Scientist: The target is a polymerase nucleotidyl transferase domain-containing protein from Coriobacteriales, possibly just one domain of it: MLQISTIRDAASRTAQKHGLAKVTLFGSHAQGDADDTSDVDLVIETSAPLGFARGAIYNELEQELGCPVDLIFGASNLYPFVRETYDREGVTLYEA

The starting binder is an antibody Fv: VH: QITLKESGPTLVKPTQTLTLTCTFSGFSLKNVLIYISWIRQPPGKALEWLASIYYEDKKFYNPSLKSRLTVTKDTSKNQVVLTMTNMDPVDTATYYCAREKNRRFDYWGQGTLVTVSS VL: DIQMTQSPSSLSTSVGDRVTITCRASQDIGLNLAWYQQKPGKAPKLLIYDADLLQSGVASRFSGSGSGTDFTFTISSLQPEDVATYFCQQSYEVEATFGQGTKLEIK

How does it sit?

Colleague: All structures and binding effects here are computed rather than measured. Numbering runs sequentially along each chain. HC and LC mark the binder's heavy and light chains, and unmarked residues are the target's.

The first HC loop lies against Phe26, Gly27 and Ile72, and the second against Phe81 and Val82. The third forms salt bridges with Asp39, Asp41 and Asp70. The LC meets Arg54 and Tyr58, and both chains touch Tyr79.

Scientist: HC Asn31 touches Gly27 and hydrogen-bonds to Asp41, while HC Arg103 bonds to the Asn77 backbone and rests on Tyr79. Is HC N31F with HC R103P harmful or helpful?

Colleague: Harmful, by prediction. HC Phe31 shifts to Ser28 and Asp33, and HC Pro103 only grazes Tyr79. Neither side chain can donate a hydrogen bond, which may explain the loss.

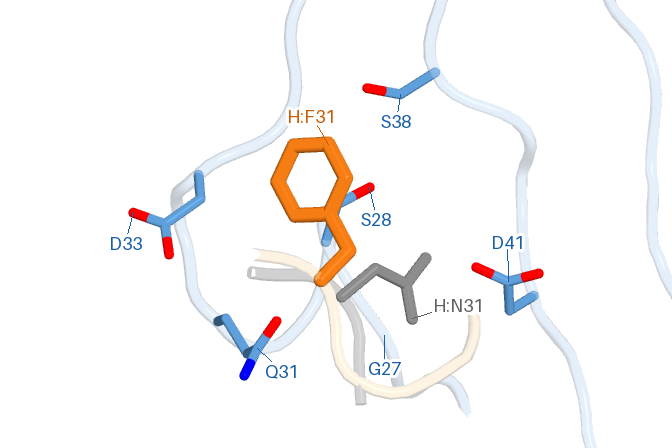
HC N31F near target Gly27, Ser28 and Asp41, with the old side chain gray, the new one orange and target residues blue. The close-ups each come from a single predicted structure, whose polar contacts are dashed; the text counts only contacts that most of the models share.

Scientist: HC Val32 touches Phe26 and Thr85, and LC Ser91 has no lasting contact. Say what HC V32P with LC S91G does to the interaction.

Colleague: It tightens the predicted interaction, making this mutant the incumbent, the design on which further mutations are made. HC Pro32 keeps both contacts and adds Gly27 and Gln31. Its ring may brace the loop, though the LC mutation could also contribute.

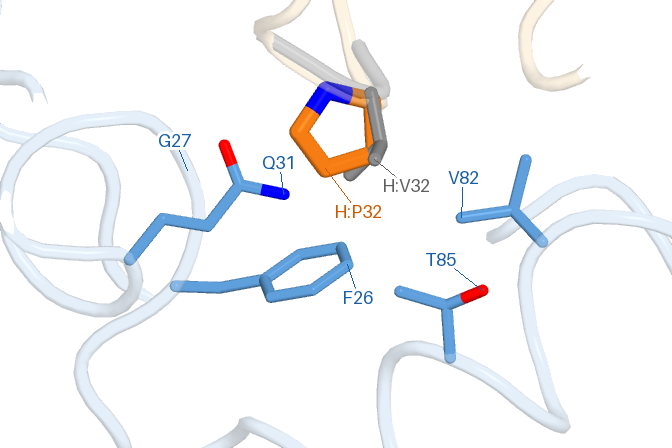
HC V32P among target Phe26, Gly27, Gln31 and Thr85.

Scientist: HC Tyr35 touches Tyr79 and Phe81, and HC Glu100 hydrogen-bonds to Tyr79. Is binding better with HC Y35L and E100R, plus the reversal HC P32V?

Colleague: No, it is predicted to be worse. HC Val32 gives up Gly27 and Gln31, HC Leu35 keeps only Phe81, and HC Arg100 still bonds to Tyr79. Losing the proline may hurt, as may lost LC packing against Tyr58.

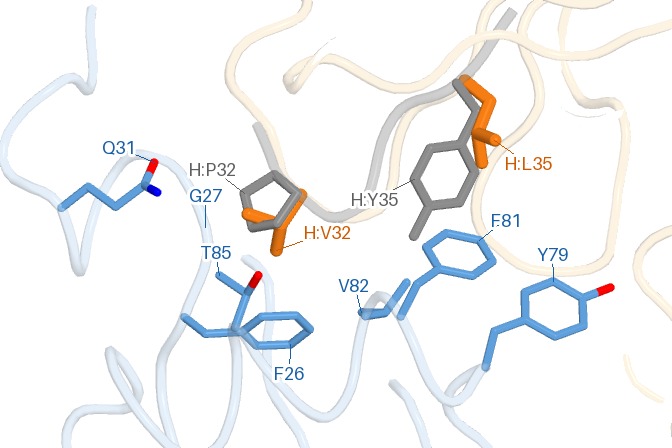
HC P32V and Y35L with target Phe26, Tyr79, Phe81 and Thr85.

Scientist: In the incumbent, HC Asn31 touches Gly27 and bonds to Ser28, while LC Asp52 pairs with Arg54. Does the mutant with HC N31I and LC D52S bind less or more avidly?

Colleague: Less avidly, as modelled. HC Ile31 touches Ser28 without bonding, and LC Ser52 hardly reaches Arg54. The missing hydrogen bond and salt bridge are both plausible causes.

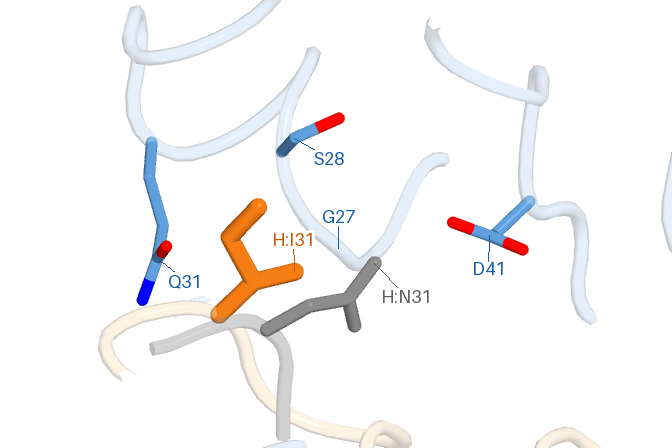
HC N31I beside target Gly27, Ser28 and Asp41.

Scientist: HC Tyr55 rests on Thr85, HC Arg103 holds the Asn77 backbone, and LC Glu93 brushes Tyr79. Are HC Y55N, HC R103M and LC E93F together harmful or helpful?

Colleague: Very harmful, the prediction says. HC Asn55 leaves the target, while LC Phe93 stays marginal. HC Met103 lies along Asn77, Leu78 and Tyr79 without the hydrogen bond, and that packing seemingly cannot offset the losses.

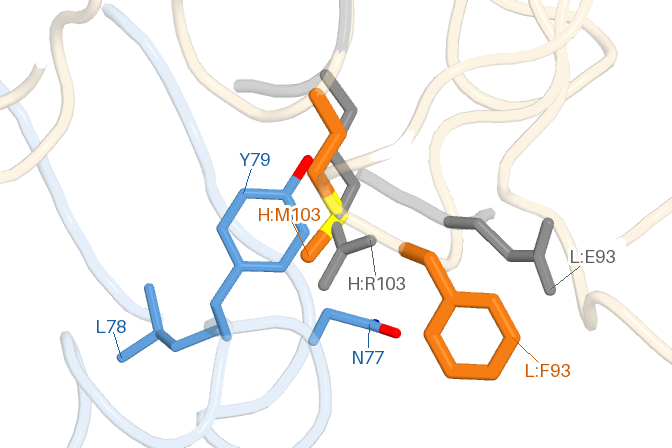
HC R103M and LC E93F near target Asn77, Leu78 and Tyr79.

Scientist: LC Leu31 skims Arg54, and LC Leu53 touches Arg54 and Tyr58. What do LC L31Y and L53I do alongside HC R103L, at the Asn77 contact?

Colleague: They loosen the modelled interaction. LC Tyr31 meets Arg54 and bonds to the Phe73 backbone, and LC Ile53 keeps both partners. HC Leu103 retains Tyr79 but loses the Asn77 bond, again a suspect.

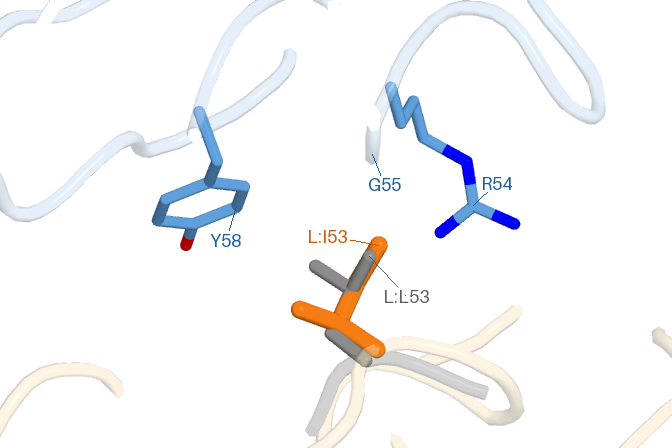
LC L53I next to target Arg54, Gly55 and Tyr58.

Scientist: HC Asn31 bonds to Ser28, HC Tyr55 touches Thr85, and HC Glu56 grazes Thr85 and Arg88. Is binding better with HC N31H, Y55K and E56D?

Colleague: Yes, predicted binding improves, and all three carry forward. HC His31 fits against Gly27 and Ser28 and hydrogen-bonds to Asp41. HC Lys55 bonds to Thr85 despite the positive Arg88 nearby, while HC Asp56 makes no stable contact. The new bonds probably help, but their shares cannot be separated.

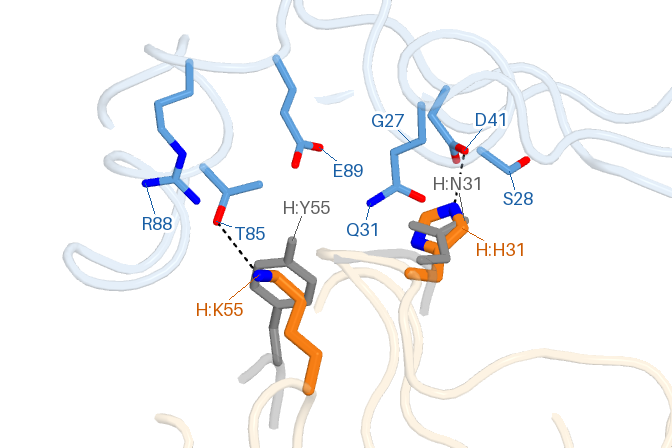
HC N31H and Y55K with target Ser28, Asp41, Thr85 and Arg88.

Scientist: HC K55D replaces that lysine at Thr85, and LC D50N changes a residue skimming Arg54, Tyr58 and Leu71. Would this mutant bind less or more avidly than the incumbent?

Colleague: Less avidly, by computation. An acid might seem suited to Arg88, but HC Asp55 holds nothing on the target. It is probably too short to reach.

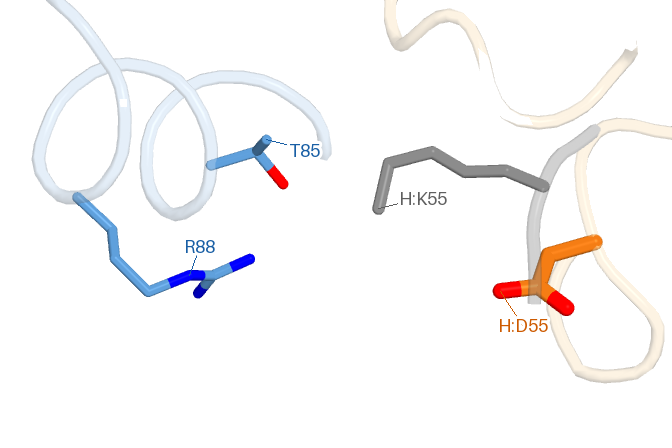
HC K55D near target Thr85 and Arg88.

Scientist: HC Tyr35 still touches Tyr79 and Phe81, and LC Leu53 touches Arg54 and Tyr58. Is HC Y35L with LC L53W harmful or helpful?

Colleague: Helpful in the prediction, so this is the new incumbent. LC Trp53 lies against Gly55 and Tyr58, where glycine's lack of a side chain may leave room for a broad ring. HC Leu35 keeps only Phe81. It also appeared in a losing mutant, so its own effect is unclear.

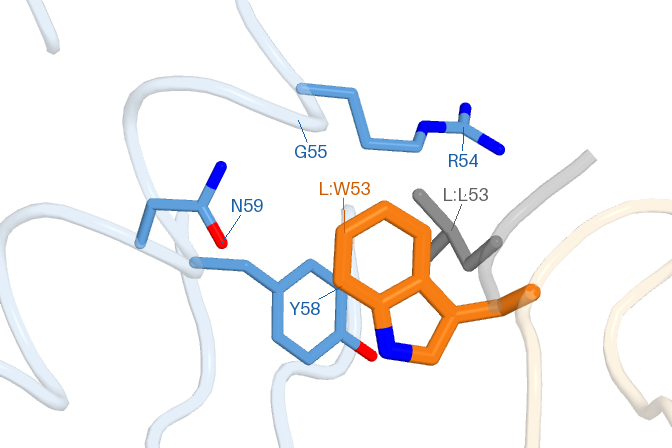
LC L53W beside target Arg54, Gly55, Tyr58 and Asn59.

Scientist: HC Leu33 nestles among Phe26, Asp41 and Ile72, and LC Gly91 brushes Tyr79. Say what HC L33G with LC G91Y does.

Colleague: It greatly loosens the predicted interaction. HC Gly33 merely grazes Val82, LC Tyr91 finds no steady partner, and HC His31 and Lys55 lose their hydrogen bonds. Removing the leucine likely leaves a hydrophobic patch uncovered.

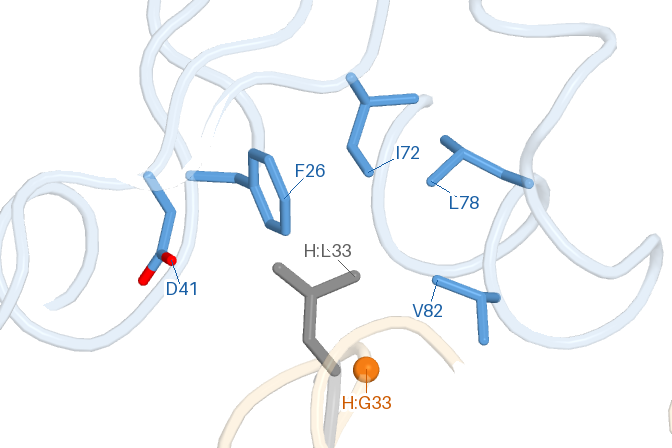
HC L33G among target Phe26, Asp41, Ile72 and Val82.

Scientist: HC L33I changes the same leucine, and HC F60R replaces a ring resting on Phe81. Does that pair bind better?

Colleague: No, far worse in the model. HC Ile33 trades Ile72 for Gly27, HC Arg60 still touches Phe81, and the same hydrogen bonds disappear. Isoleucine's earlier branching may fit poorly, or arginine may be a poor substitute for aromatic packing.

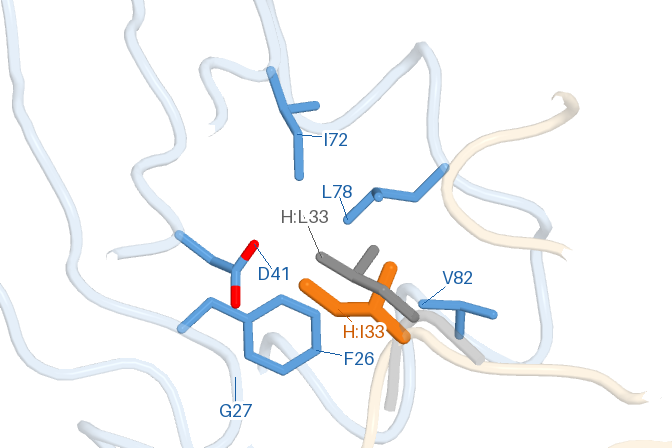
HC L33I among target Phe26, Gly27, Asp41 and Ile72.

Scientist: HC Asn102 touches Ile72, and HC Arg104 forms a salt bridge with Asp70. With HC N102S and R104D, is binding less or more avid?

Colleague: Less avid, as predicted. HC Ser102 scarcely reaches Asp70 and Ile72, and HC Asp104 disengages. Swapping a positive charge for a negative one probably suits this acidic patch badly.

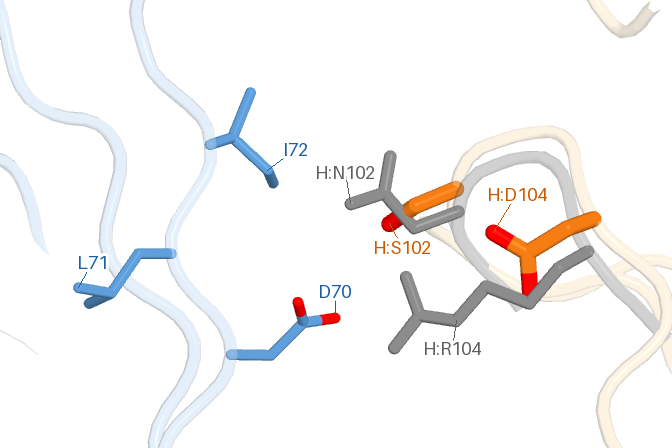
HC N102S and R104D near target Asp70, Leu71 and Ile72.

Scientist: HC Leu33 covers Phe26, Asp41 and Ile72, HC Leu35 touches Phe81, and LC Tyr92 skims Tyr79. Are HC L33F, HC L35V and LC Y92W harmful or helpful?

Colleague: Severely harmful, by prediction. HC Phe33 gains Leu78 and Val82 but leaves Asp41, HC Val35 loses Phe81, and LC Trp92 stays peripheral. HC Pro32 and Tyr54 also lose some packing, so the larger ring may displace its neighbours.

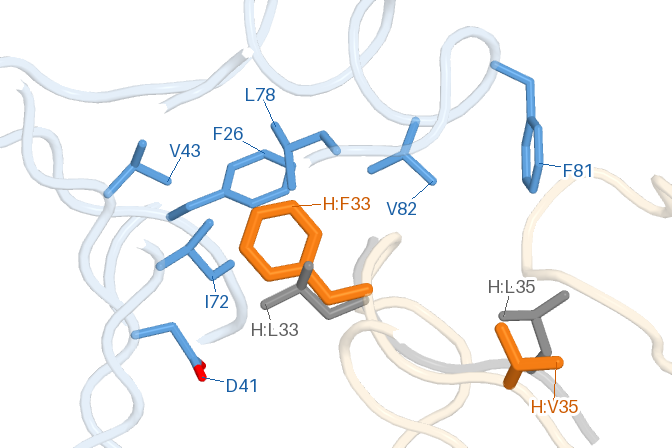
HC L33F and L35V with target Phe26, Ile72, Leu78 and Phe81.

Scientist: HC His31 bonds to Asp41, and HC Glu100 to Tyr79. What do HC H31N and E100F do to the interaction?

Colleague: Nothing notable; the modelled interaction holds and the incumbent stays. HC Asn31 keeps only Gly27, and HC Phe100 leans on Tyr79. Either the new packing compensates, or those bonds matter little here.

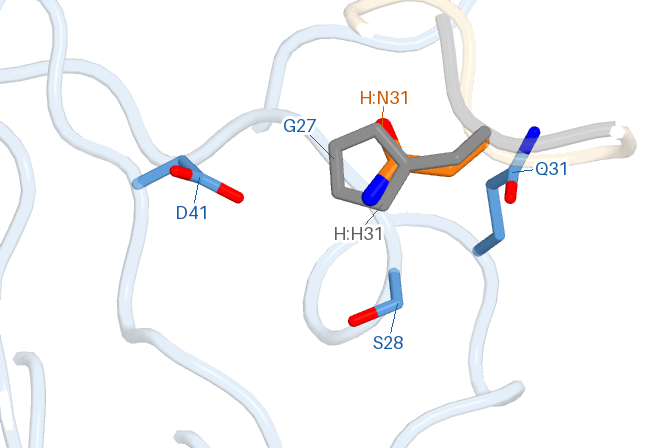
HC H31N beside target Gly27, Ser28 and Asp41.

Scientist: HC Lys55 bonds to Thr85, and HC Arg103 to the Asn77 backbone. Is binding better with HC K55H and R103W?

Colleague: No, it is expected to be worse. HC His55 only brushes Thr85, and HC Trp103 keeps just Tyr79. Long, flexible hydrogen-bond donors seem to reach these partners better than rings do.

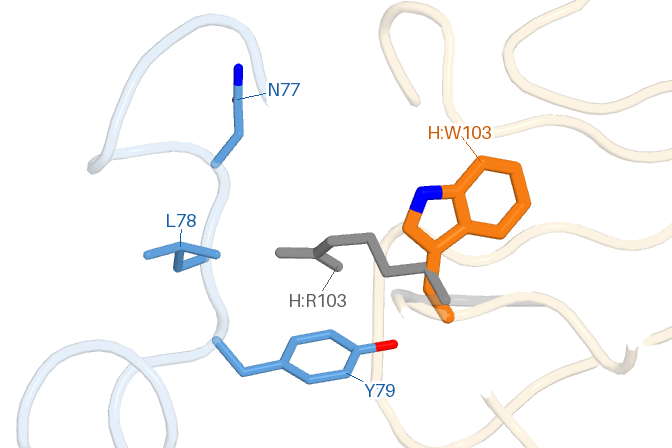
HC R103W near target Asn77, Leu78 and Tyr79.

Scientist: HC Tyr54 touches Phe81 and Val82, HC Lys58 touches Phe81, and LC Trp53 covers Gly55 and Tyr58. Does the mutant with HC Y54D, HC K58R and LC W53L bind less or more avidly?

Colleague: Less avidly, the model suggests. HC Asp54 hardly meets Phe81, and LC Leu53 returns to Arg54 and Tyr58. HC Arg58 adds a salt bridge to Glu84, but losing the aromatic rings probably outweighs it.

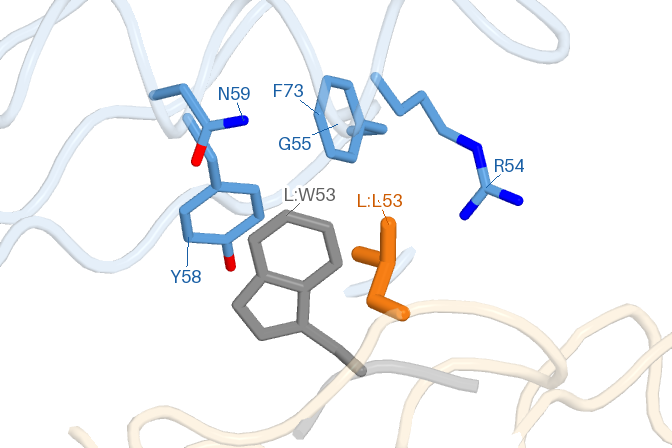
LC W53L next to target Arg54, Gly55 and Tyr58.

Scientist: HC Pro32 now sits on Phe26, Gly27 and Thr85, and LC Tyr92 grazes Tyr79. Is HC P32E with LC Y92I harmful or helpful?

Colleague: Harmful, as computed. HC Glu32 bonds to Gln31 but approaches the negative Glu89, while LC Ile92 remains marginal. HC Lys30 loses its backbone bond to Gln31, and HC Lys55 its bond to Thr85. Repulsion and a slacker loop could both contribute.

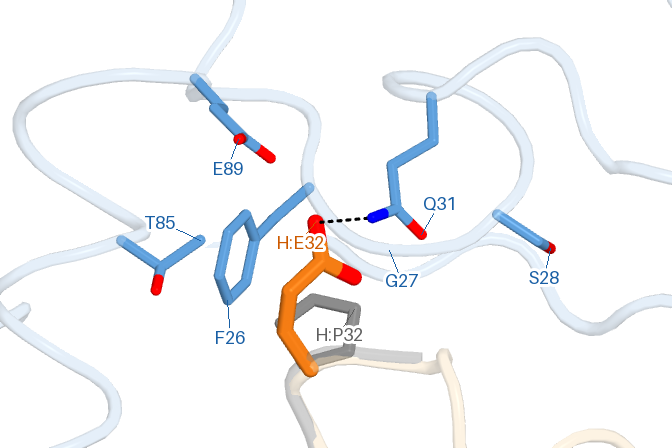
HC P32E among target Phe26, Gln31, Thr85 and Glu89.

Scientist: Which design is best overall?

Colleague: The incumbent with HC N31H, V32P, Y35L, Y55K and E56D, plus LC L53W and S91G. It is predicted to be far better than the start, with a confidently modelled interface.

Its sequence is: VH: QITLKESGPTLVKPTQTLTLTCTFSGFSLKHPLILISWIRQPPGKALEWLASIYKDDKKFYNPSLKSRLTVTKDTSKNQVVLTMTNMDPVDTATYYCAREKNRRFDYWGQGTLVTVSS VL: DIQMTQSPSSLSTSVGDRVTITCRASQDIGLNLAWYQQKPGKAPKLLIYDADWLQSGVASRFSGSGSGTDFTFTISSLQPEDVATYFCQQGYEVEATFGQGTKLEIK

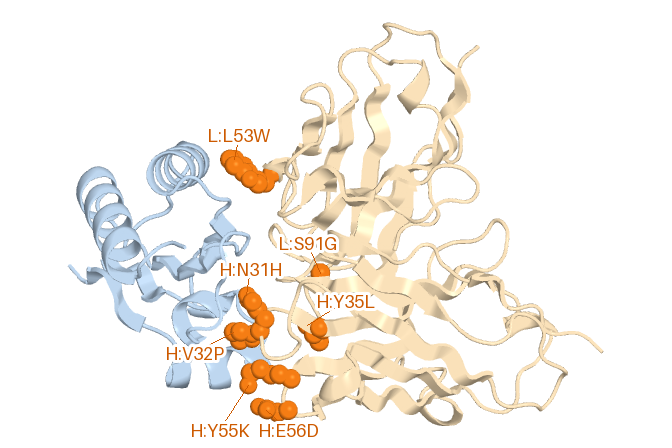
The final complex, with the target pale blue, the binder pale orange and side chains that differ from the start as orange spheres.

Scientist: What does this target want from a binder?

Colleague: The mutations came in groups, so single-position preferences are inferences. The predictions favor closely fitted nonpolar packing: HC Pro32 and Leu33 against Phe26, HC Leu35, Tyr54 and Phe60 around Phe81, and LC Trp53 over Gly55 and Tyr58.

They also favor positive HC Lys101 and Arg104 facing the acidic patch of Asp39, Asp41 and Asp70, and long donors, HC Lys55 and Arg103, reaching Thr85 and the Asn77 backbone. HC position 31 seems to suit polar histidine or asparagine, while HC position 100 may meet Tyr79 by either bonding or packing.

They disfavor acids at HC positions 32, 54, 55 and 104, and hydrophobic replacements at HC positions 31 and 103. Above all, they favor keeping HC Leu33, since every mutant that shrinks, reshapes or enlarges it is predicted to bind far worse.